User: My target is GpW, a baseplate assembly protein from an Enterobacterales prophage.
Target sequence: MSTGYTGMNHAGYGTLTDIDHLNQSITDIILTPEGSRVMRREYGSNLPALLDSPANEITRLRCMSAAVIAITRWEPRVAINSVDLTWRNNGSAVLSMSYLIVSTMQSASISVDIQGGKDADN
Starting antibody Fv: VH: QVQLLESGGKLVKPGGSLRLSCAASGFTFSDYSMIWIRQAPGKGLEWISYIDKKGTLTIYADSLMGRFTISRDNAKNSLYLQMNSLRTEDTAVYYCARVSGQYEDGEPTAYIVDHWGQGTLVTVSS VL: DIVMTQSPLSLPVTPGEPASISCRSSQSLVTSNGDNSLEWYLQKPGQSPQLLIYLASNRASGVPDRFSGSGSGTDFTLKISRVEAEDAGVYYCMQLYYVPITFGGGTKVEIK

In silico complex, binder last:
């Protein structure tokens, strides 16, 4: 019956500190290369490795897919609403994502700067 | 001396767009999270949005229905609010405010809104 | 949303007399480390809000010691021991622990 009220009532109230910690977890998953953790070799994303590739539309779509796969696997507390990747002039990229926190039904957005470390294939 | 100065408020028609700015000085802007709050004429205070100190996390009040976007440029010591699809009920004085963190062992334990700007008036009217 | 209920809505006060303002939250504002995450503000006529009290009981820098905050959990009080003419305005409580951030409805203090 509630037409615009349902977002907060189903899971209770989230705290700002909890949301900040969740943001840190998402950032860590994105920025951690798969295979780089001794105790958890599968943890992370393929996104850092993909940024060694040319900055083109195919690479952009692969990066976005890698982010979705990694977040879905390693951060079950969120449901991804949208993801986008924008190339920067300096060879880096910005991954933008909006998501819903499943337990509280609150929405948040994150922007992660991702450094490729070098020019694409030149 | 901490100073926050909002600008960009003006008269706009319903359905229009407007970008507000908040210029920060007297402190290291990149060390602080920021919020926007508004106050309709003769009414109380309403929180609009939050952005963390690096600009990586943003949160909005549900009542905005995705119409507003908060952003910051730490190199320019500036906070922004992009407002789209404006409605008459968006008529208000808009304040930016600084959020201080209380930390224990590198973890935030509490947040404090410790300084407010002077406000900028947005009027949405046909 | 956490509802912040202030009383009274209007408070006429004779200069030199004490004033007391109540704020009640719909849920406890005690943080994990035991702090009460509640702030008090004064908005003087024609001005932006200014911080008076943070974490329920700590006076902000430059705030006269006639202002004091107390309370815990869900019930909070702002006291002014001797009201001065410059204290006129609207007082707000605010919680910043839960999202969304919410304010009380305000208490207008008028000097008689």
């Amino acid at each position: 019956m509630s037409t615009g009220y349902t977002g907060m009532n189903h899971a209770g109230y989230g705290t700002l500190t909890d949301i900040d910690h969740l943001n840190q977890s998402i950032t860590d998953i994105i920025l951690t290369p798969e295979g780089s953790r001794v105790m958890r070799r599968e943890y992370g994303s393929n996104l850092p490795a993909l940024l060694d590739s040319p900055a083109n539309e195919i690479t952009r779509l692969r990066c976005m897919s890698a982010a979705v796969i990694a977040i879905t696997r390693w951060e079950p507390r969120v449901a991804i609403n949208s993801v986008d990747l924008t190339w920067r002039n300096n060879g880096s990229a910005v991954l933008s994502m909006s998501y819903l926190i499943v337990s509280t039904m609150q929405s948040a957005s994150i922007s992660v700067d991702i450094q490729g470390g070098k020019d694409a294939d030149n | 001396q901490v100073q926050l100065l909002e600008s960009g408020g003006k008269l706009v028609k319903p359905g229009g767009s407007l970008r507000l700015s908040c210029a920060a000085s007297g402190f290291t802007f990149s060390d602080y999270s920021m919020i926007w709050i508004r106050q309709a004429p003769g009414k109380g205070l309403e929180w609009i949005s939050y952005i963390d100190k690096k600009g990586t996390l943003t949160i909005y009040a549900d009542s905005l229905m995705g119409r507003f976007t908060i952003s910051r440029d730490n190199a320019k010591n500036s906070l922004y609010l992009q407002m789209n699809s404006l409605r008459t009920e968006d008529t208000a004085v808009y304040y930016c405010a600084r959020v201080s963190g209380q930390y224990e062992d590198g973890e935030p334990t509490a947040y404090i809104v410790d300084h407010w700007g002077q406000g900028t008036l947005v009027t949405v009217s046909s | 949303d956490i509802v912040m209920t202030q009383s009274p809505l209007s408070l006429p006060v004779t200069p030199g007399e004490p004033a007391s303002i109540s704020c009640r939250s719909s849920q406890s504002l005690v943080t994990s480390n035991g702090d009460n995450s509640l702030e008090w503000y004064l908005q003087k006529p024609g001005q932006s809000p200014q911080l008076l009290i943070y974490l329920a009981s700590n006076r902000a820098s430059g705030v006269p010691d006639r202002f004091s905050g107390s309370g815990s959990g869900t019930d909070f009080t702002l006291k002014i021991s001797r009201v001065e003419a410059e204290d006129a305005g609207v007082y707000y409580c605010m919680q910043l622990y839960y999202v969304p951030i919410t304010f009380g409805g305000g208490t207008k203090v008028e000097i008689k």
Where does the antibody sit?

Reply: The site spans a target loop at Y13 and G14 through T15, the helix from L16 to T27, and a strand from Q106 to S111. HC and LC mark the antibody's heavy and light chains, each numbered sequentially, and residues without those labels are the target's. Every structure and every verdict on binding here is computed rather than measured.

User: What does LC L96M do?

Reply: LC L96, in CDR-L3, has no steady contact with the target. With methionine, predicted binding is stronger, and this becomes the baseline, the design on which further mutations are made and judged. LC M96 rests against L16, probably because its longer, flexible side chain reaches a hydrophobic surface that leucine misses.

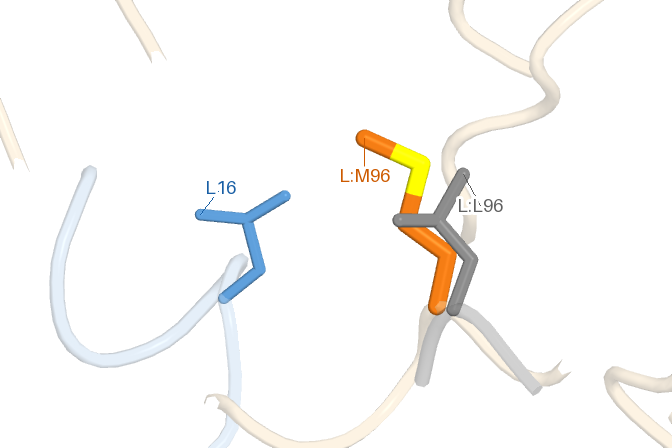
LC L96M beside target L16, with the old side chain gray, the new one orange and target residues blue. Throughout, dashed lines are the polar contacts of just the one model drawn; the description keeps to bonds found in a majority of the models.

User: And HC Y50H?

Reply: HC Y50, in CDR-H2, lies against L16. The mutation weakens predicted binding, so tyrosine stays. Histidine still touches L16, HC L57 gains contact with D20, and HC D52 no longer sits near that like charge. These contacts don't explain the loss, though a smaller, more polar ring may cover L16 less well.

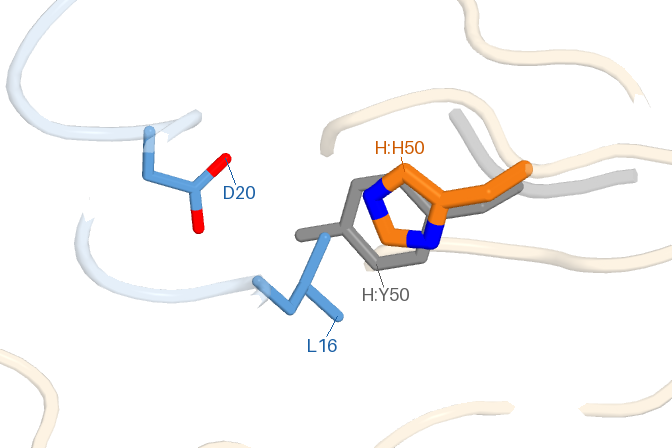
HC Y50H with target L16 and D20.

User: What about HC D52E, T58N, I59P and E107R together?

Reply: In CDR-H2, HC D52 is near D20, HC T58 pairs backbones with S109, and HC I59 touches I19. HC E107, in CDR-H3, grazes H21. Predicted binding is much weaker, and the set is dropped.

HC E52 and HC Y50 now meet D20, HC N58 bonds to N23 instead of S109, HC P59 touches S109, and HC R107 still only grazes H21. HC T56 loses its backbone bond to S111, and HC L57 leaves I19. Disrupted strand pairing is a plausible cause, but no single mutation can be blamed.

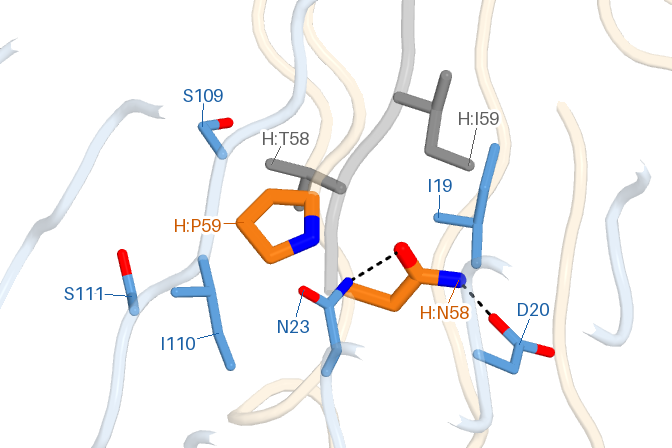
HC I59P and T58N, the old binder overlaid on the new pose, with target I19, N23, S109 and S111.

User: How does HC D52N fare?

Reply: HC D52 puts a negative charge close to the equally negative D20. Asparagine gives stronger predicted binding and joins the baseline. It only brushes D20 and N23, so the gain likely comes from relieving repulsion with a neutral side chain of similar size.

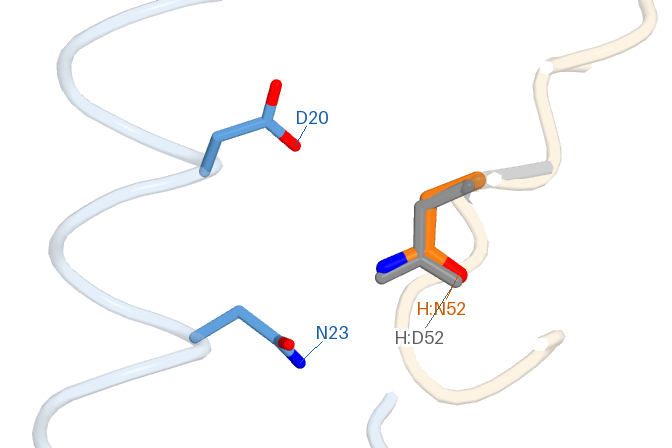
HC D52N with target D20 and N23.

User: What happens with LC V99F?

Reply: LC V99, in CDR-L3, shares a backbone hydrogen bond with G14 and nestles among L16, I19 and Q106. Predicted binding becomes far weaker, so valine is kept. Phenylalanine retains G14, L16 and I19, but Q106 now meets HC I59 and HC Y60. HC T56 and HC L57 lose N23, and HC Y111 loses T17. The ring seems too bulky, unsettling the heavy chain's fit on the helix.

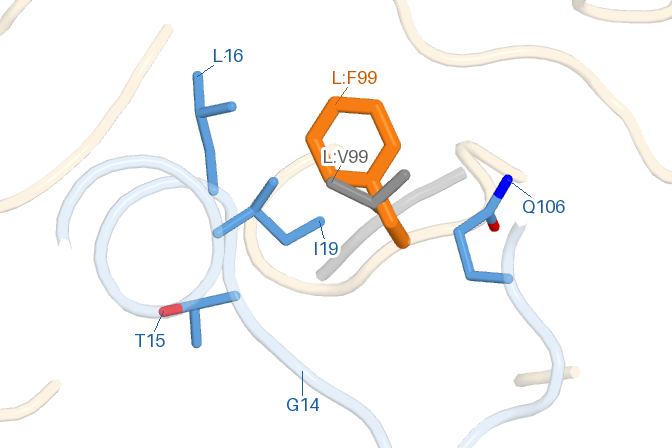
LC V99F among target G14, L16, I19 and Q106.

User: And HC P108R?

Reply: HC P108, in CDR-H3, makes only glancing contact with T17. Predicted binding is about the same, and the baseline stands. Arginine also just skims T17, apparently finding no partner for its charge.

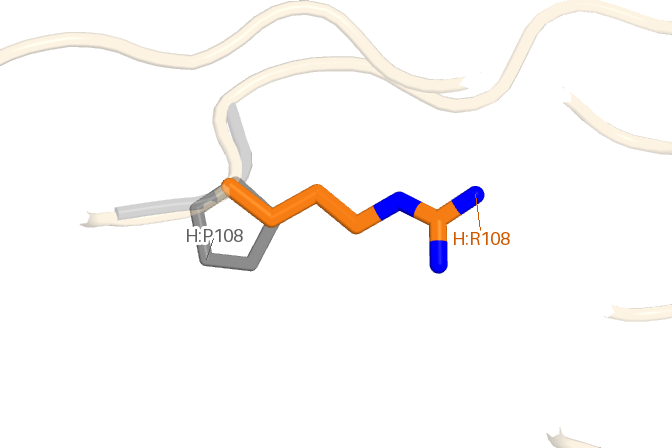
HC P108R, with no target residue near enough to draw.

User: What does the LC Y98E trial show?

Reply: LC Y98, in CDR-L3, lies against Y13 and T15. Glutamate makes predicted binding much weaker and is discarded. It scarcely reaches G14, T15 and L16, while LC D1 and LC I2 lose Y13 and LC V99 loses L16. The aromatic ring probably holds the target loop in place for its neighbours, which a small charged group cannot do.

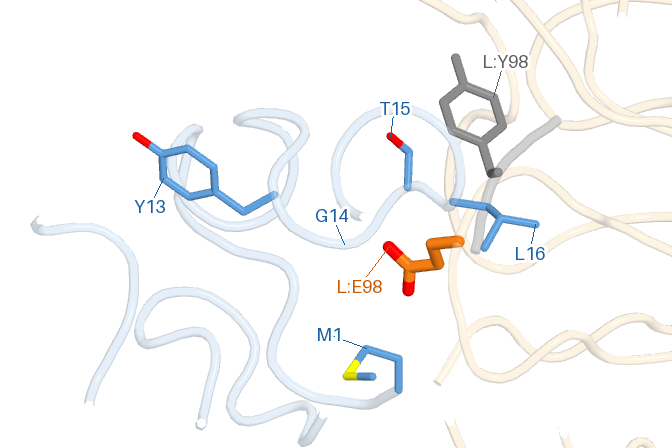
LC Y98E with target Y13, G14, T15 and L16.

User: How about HC T56K?

Reply: HC T56, in CDR-H2, hydrogen-bonds to N23 and pairs its backbone with S111. There is little change in predicted binding, so threonine remains. Lysine keeps the backbone bond and gives up N23, but forms a salt bridge with D113 and touches N122, while approaching the positive R88. The gains and losses may cancel.

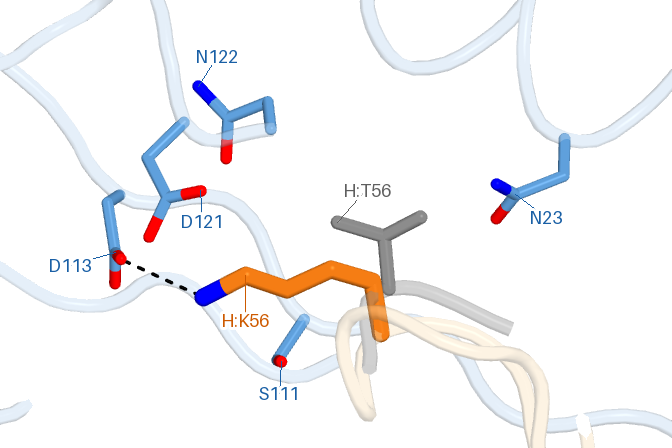
HC T56K with target N23, S111, D113 and N122.

User: And HC T56G?

Reply: The starting point is again threonine's bonds to N23 and S111. Predicted binding is weaker with glycine, which is not kept. Only the S111 backbone bond survives, suggesting that losing N23 costs something when nothing replaces it. Glycine's flexibility could also contribute.

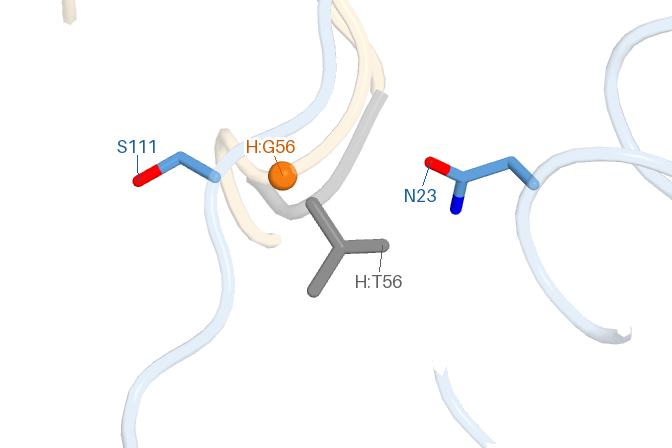
HC T56G with target N23 and S111.

User: What comes of HC P108N?

Reply: The proline at HC 108 lightly touches T17. Replacing it leaves predicted binding essentially level, and the baseline is unchanged. HC N108 makes a backbone hydrogen bond to T17, but such a bond may do little more than replace one with water.

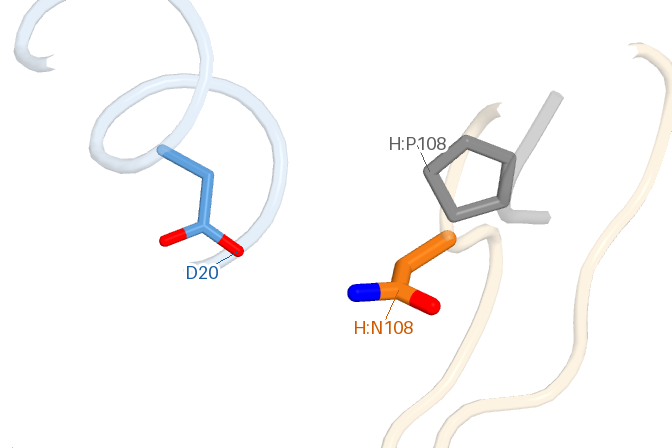
HC P108N with target D20.

User: What about HC T56A?

Reply: This removes the hydroxyl from the threonine that bonds to N23 and S111. The result is weaker predicted binding, so HC T56 stays. Like glycine, alanine keeps only the backbone bond to S111. Since alanine is less flexible, the missing N23 bond is the likelier explanation for both.

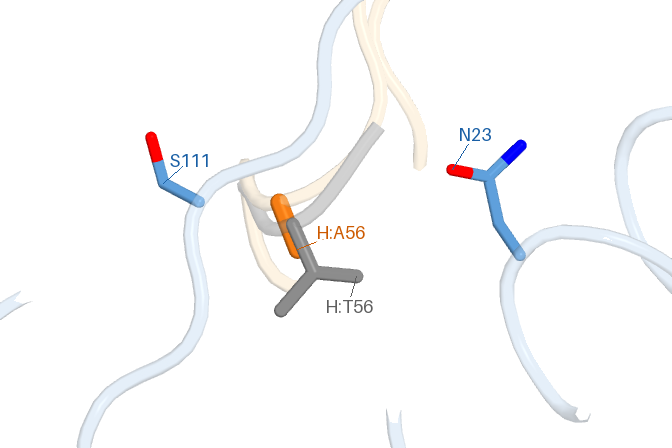
HC T56A with target N23 and S111.

User: Suppose HC N52R, L57Q and Y111I are combined with LC Y98R?

Reply: HC N52 brushes D20 and N23, and HC L57 lies across I19, D20 and N23. HC Y111, in CDR-H3, covers L16 and T17 and hydrogen-bonds to D20, while LC Y98 meets Y13 and T15. Predicted binding is far weaker, and none is carried forward. The antibody cannot be placed reliably, so its new contacts are unknown. Changing several packing residues at once may be responsible, but their effects can't be separated.

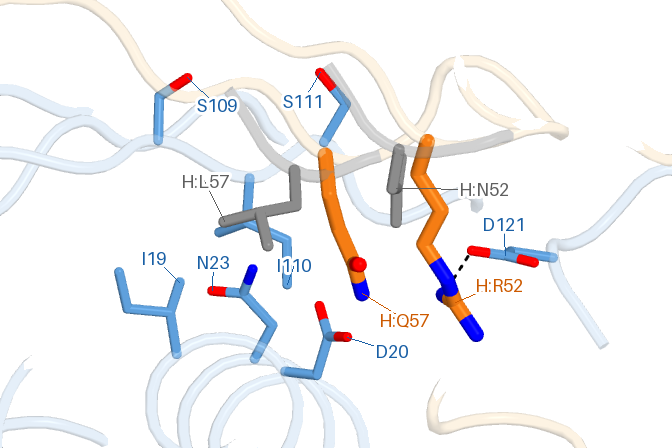
HC L57Q and N52R with target I19, D20, N23 and S109 to S111.

User: And HC L57E by itself?

Reply: HC L57, in CDR-H2, spans the helix at I19, D20 and N23. Glutamate weakens predicted binding sharply, so leucine is retained. HC E57 touches D20 and hydrogen-bonds to N23, but it leaves I19, and HC T56 loses its own N23 bond. The likely trouble is trading hydrophobic contact for a negative charge beside D20.

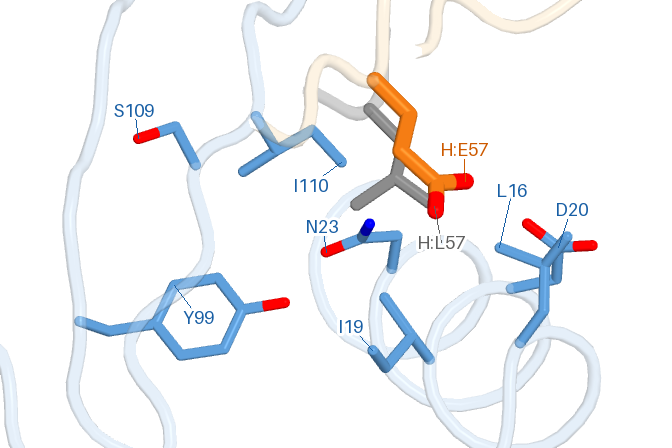
HC L57E with target L16, I19, D20 and N23.

User: How do HC T58Q, S100R, Q102G and E107R do as a group?

Reply: HC T58 pairs backbones with S109. In CDR-H3, HC S100 and HC Q102 have no lasting target contact, and HC E107 grazes H21. Together the mutations give stronger predicted binding, and all four enter the baseline.

HC Q58 keeps the backbone bond, rests against S109 and adds a hydrogen bond to S111. The other three make no steady contact, yet HC Y103 now meets H21, HC P108 settles against T17, and HC Y50 hydrogen-bonds to D20. Glutamine's reach along the strand may help, as may a reshaped CDR-H3, but the trial isolates neither.

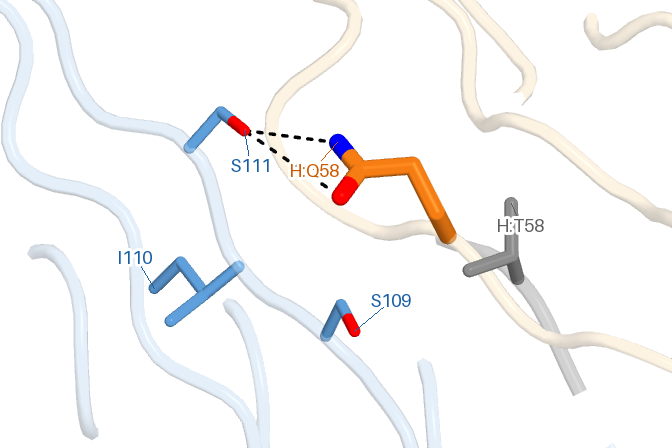
HC T58Q with target S109, I110 and S111.

User: What does HC D105P change?

Reply: HC D105, in CDR-H3, has no consistent partner on the target. Predicted binding hardly moves, and aspartate stays. Proline finds no partner either, so this position seems to lie outside the working interface.

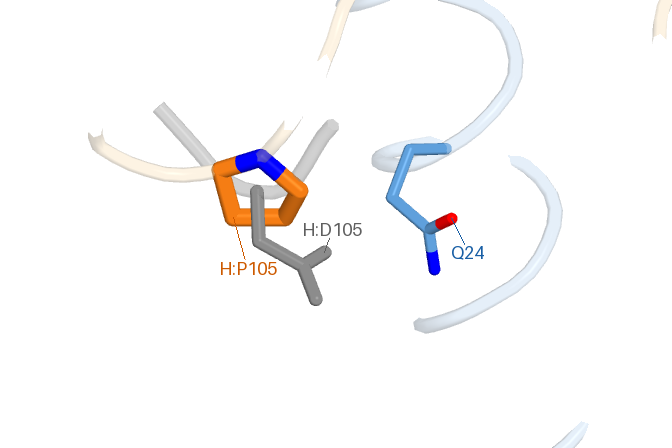
HC D105P with target Q24.

User: And HC K54Y with LC M96R, Y98T and P100I?

Reply: HC K54, in CDR-H2, makes no stable contact. In CDR-L3, LC M96 touches L16, LC Y98 lies on Y13 and T15, and LC P100 skims Q106. This combination is predicted to bind much more weakly, and the baseline holds. No trustworthy pose emerges from which to read contacts. Losing the aromatic ring and putting a charge by L16 are possible causes, neither tested alone in this trial.

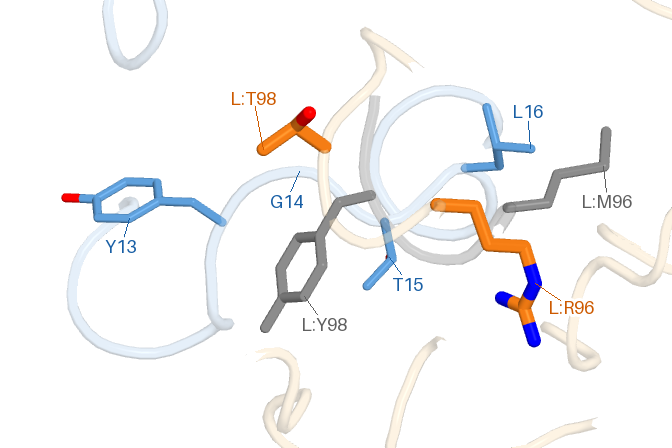
LC Y98T and M96R with target Y13, G14, T15 and L16.

User: What does HC L57E do on the current baseline?

Reply: HC L57 still covers I19, D20 and N23. Once more predicted binding is far weaker, and leucine stays. Glutamate bonds to N23 but loses I19 and sits near D20's charge, and the pose shifts. HC Q58 swaps its S111 hydrogen bond for one to S109, and HC Y60 pairs backbones with S107. The bonds from HC Y50 to D20 and HC T56 to N23 disappear. The repeat supports the inference that an acid suits this spot poorly.

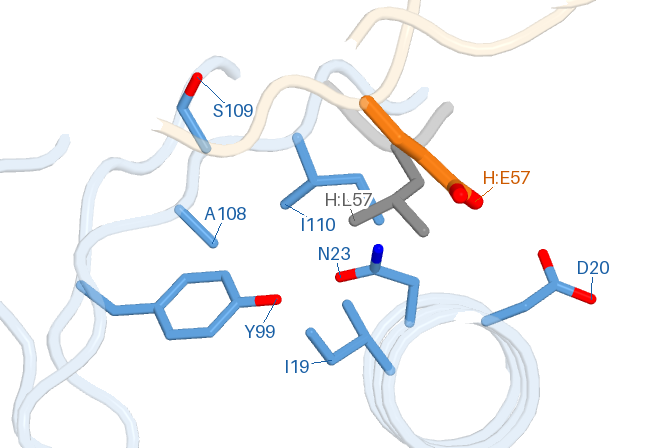
HC L57E with target I19, D20, N23 and S109.

User: Which design is best overall?

Reply: It is the one carrying LC L96M and HC D52N, T58Q, S100R, Q102G and E107R. Its predicted binding is much stronger than the starting design's, and its interface is modelled with confidence.
Final sequence: VH: QVQLLESGGKLVKPGGSLRLSCAASGFTFSDYSMIWIRQAPGKGLEWISYINKKGTLQIYADSLMGRFTISRDNAKNSLYLQMNSLRTEDTAVYYCARVRGGYEDGRPTAYIVDHWGQGTLVTVSS VL: DIVMTQSPLSLPVTPGEPASISCRSSQSLVTSNGDNSLEWYLQKPGQSPQLLIYLASNRASGVPDRFSGSGSGTDFTLKISRVEAEDAGVYYCMQMYYVPITFGGGTKVEIK

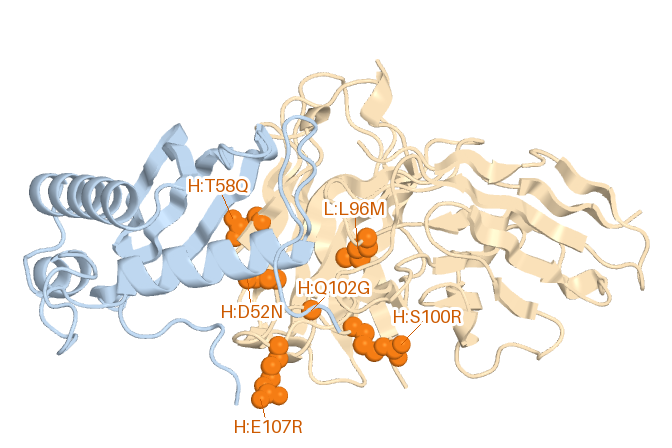
The whole final complex, with the target pale blue, the antibody pale orange and side chains that differ from the start as orange spheres.

User: So what does this target want from a binder?

Reply: The predictions favor well-fitted hydrophobic cover for L16 and I19, supplied by LC M96, a compact LC V99, HC Y50, HC L57, HC I59 and HC Y111. On the loop, they favor an aromatic LC Y98 against Y13 and T15, flanked by backbone bonds from LC Y97 to L16 and LC V99 to G14. Around D20 they favor neutral polar groups, such as HC N52 and the hydrogen-bonding tyrosines HC Y50 and HC Y111. Along the strand, they favor backbone pairing by HC T56 and HC Q58, with side chains that bond to N23 and S111 respectively.

They disfavor acids near D20, a bulky ring at LC 99, histidine at HC 50, loss of the ring at LC 98, and side chains at HC 56 too small to reach a partner. The substitutions tried at HC 105 and HC 108 make little predicted difference.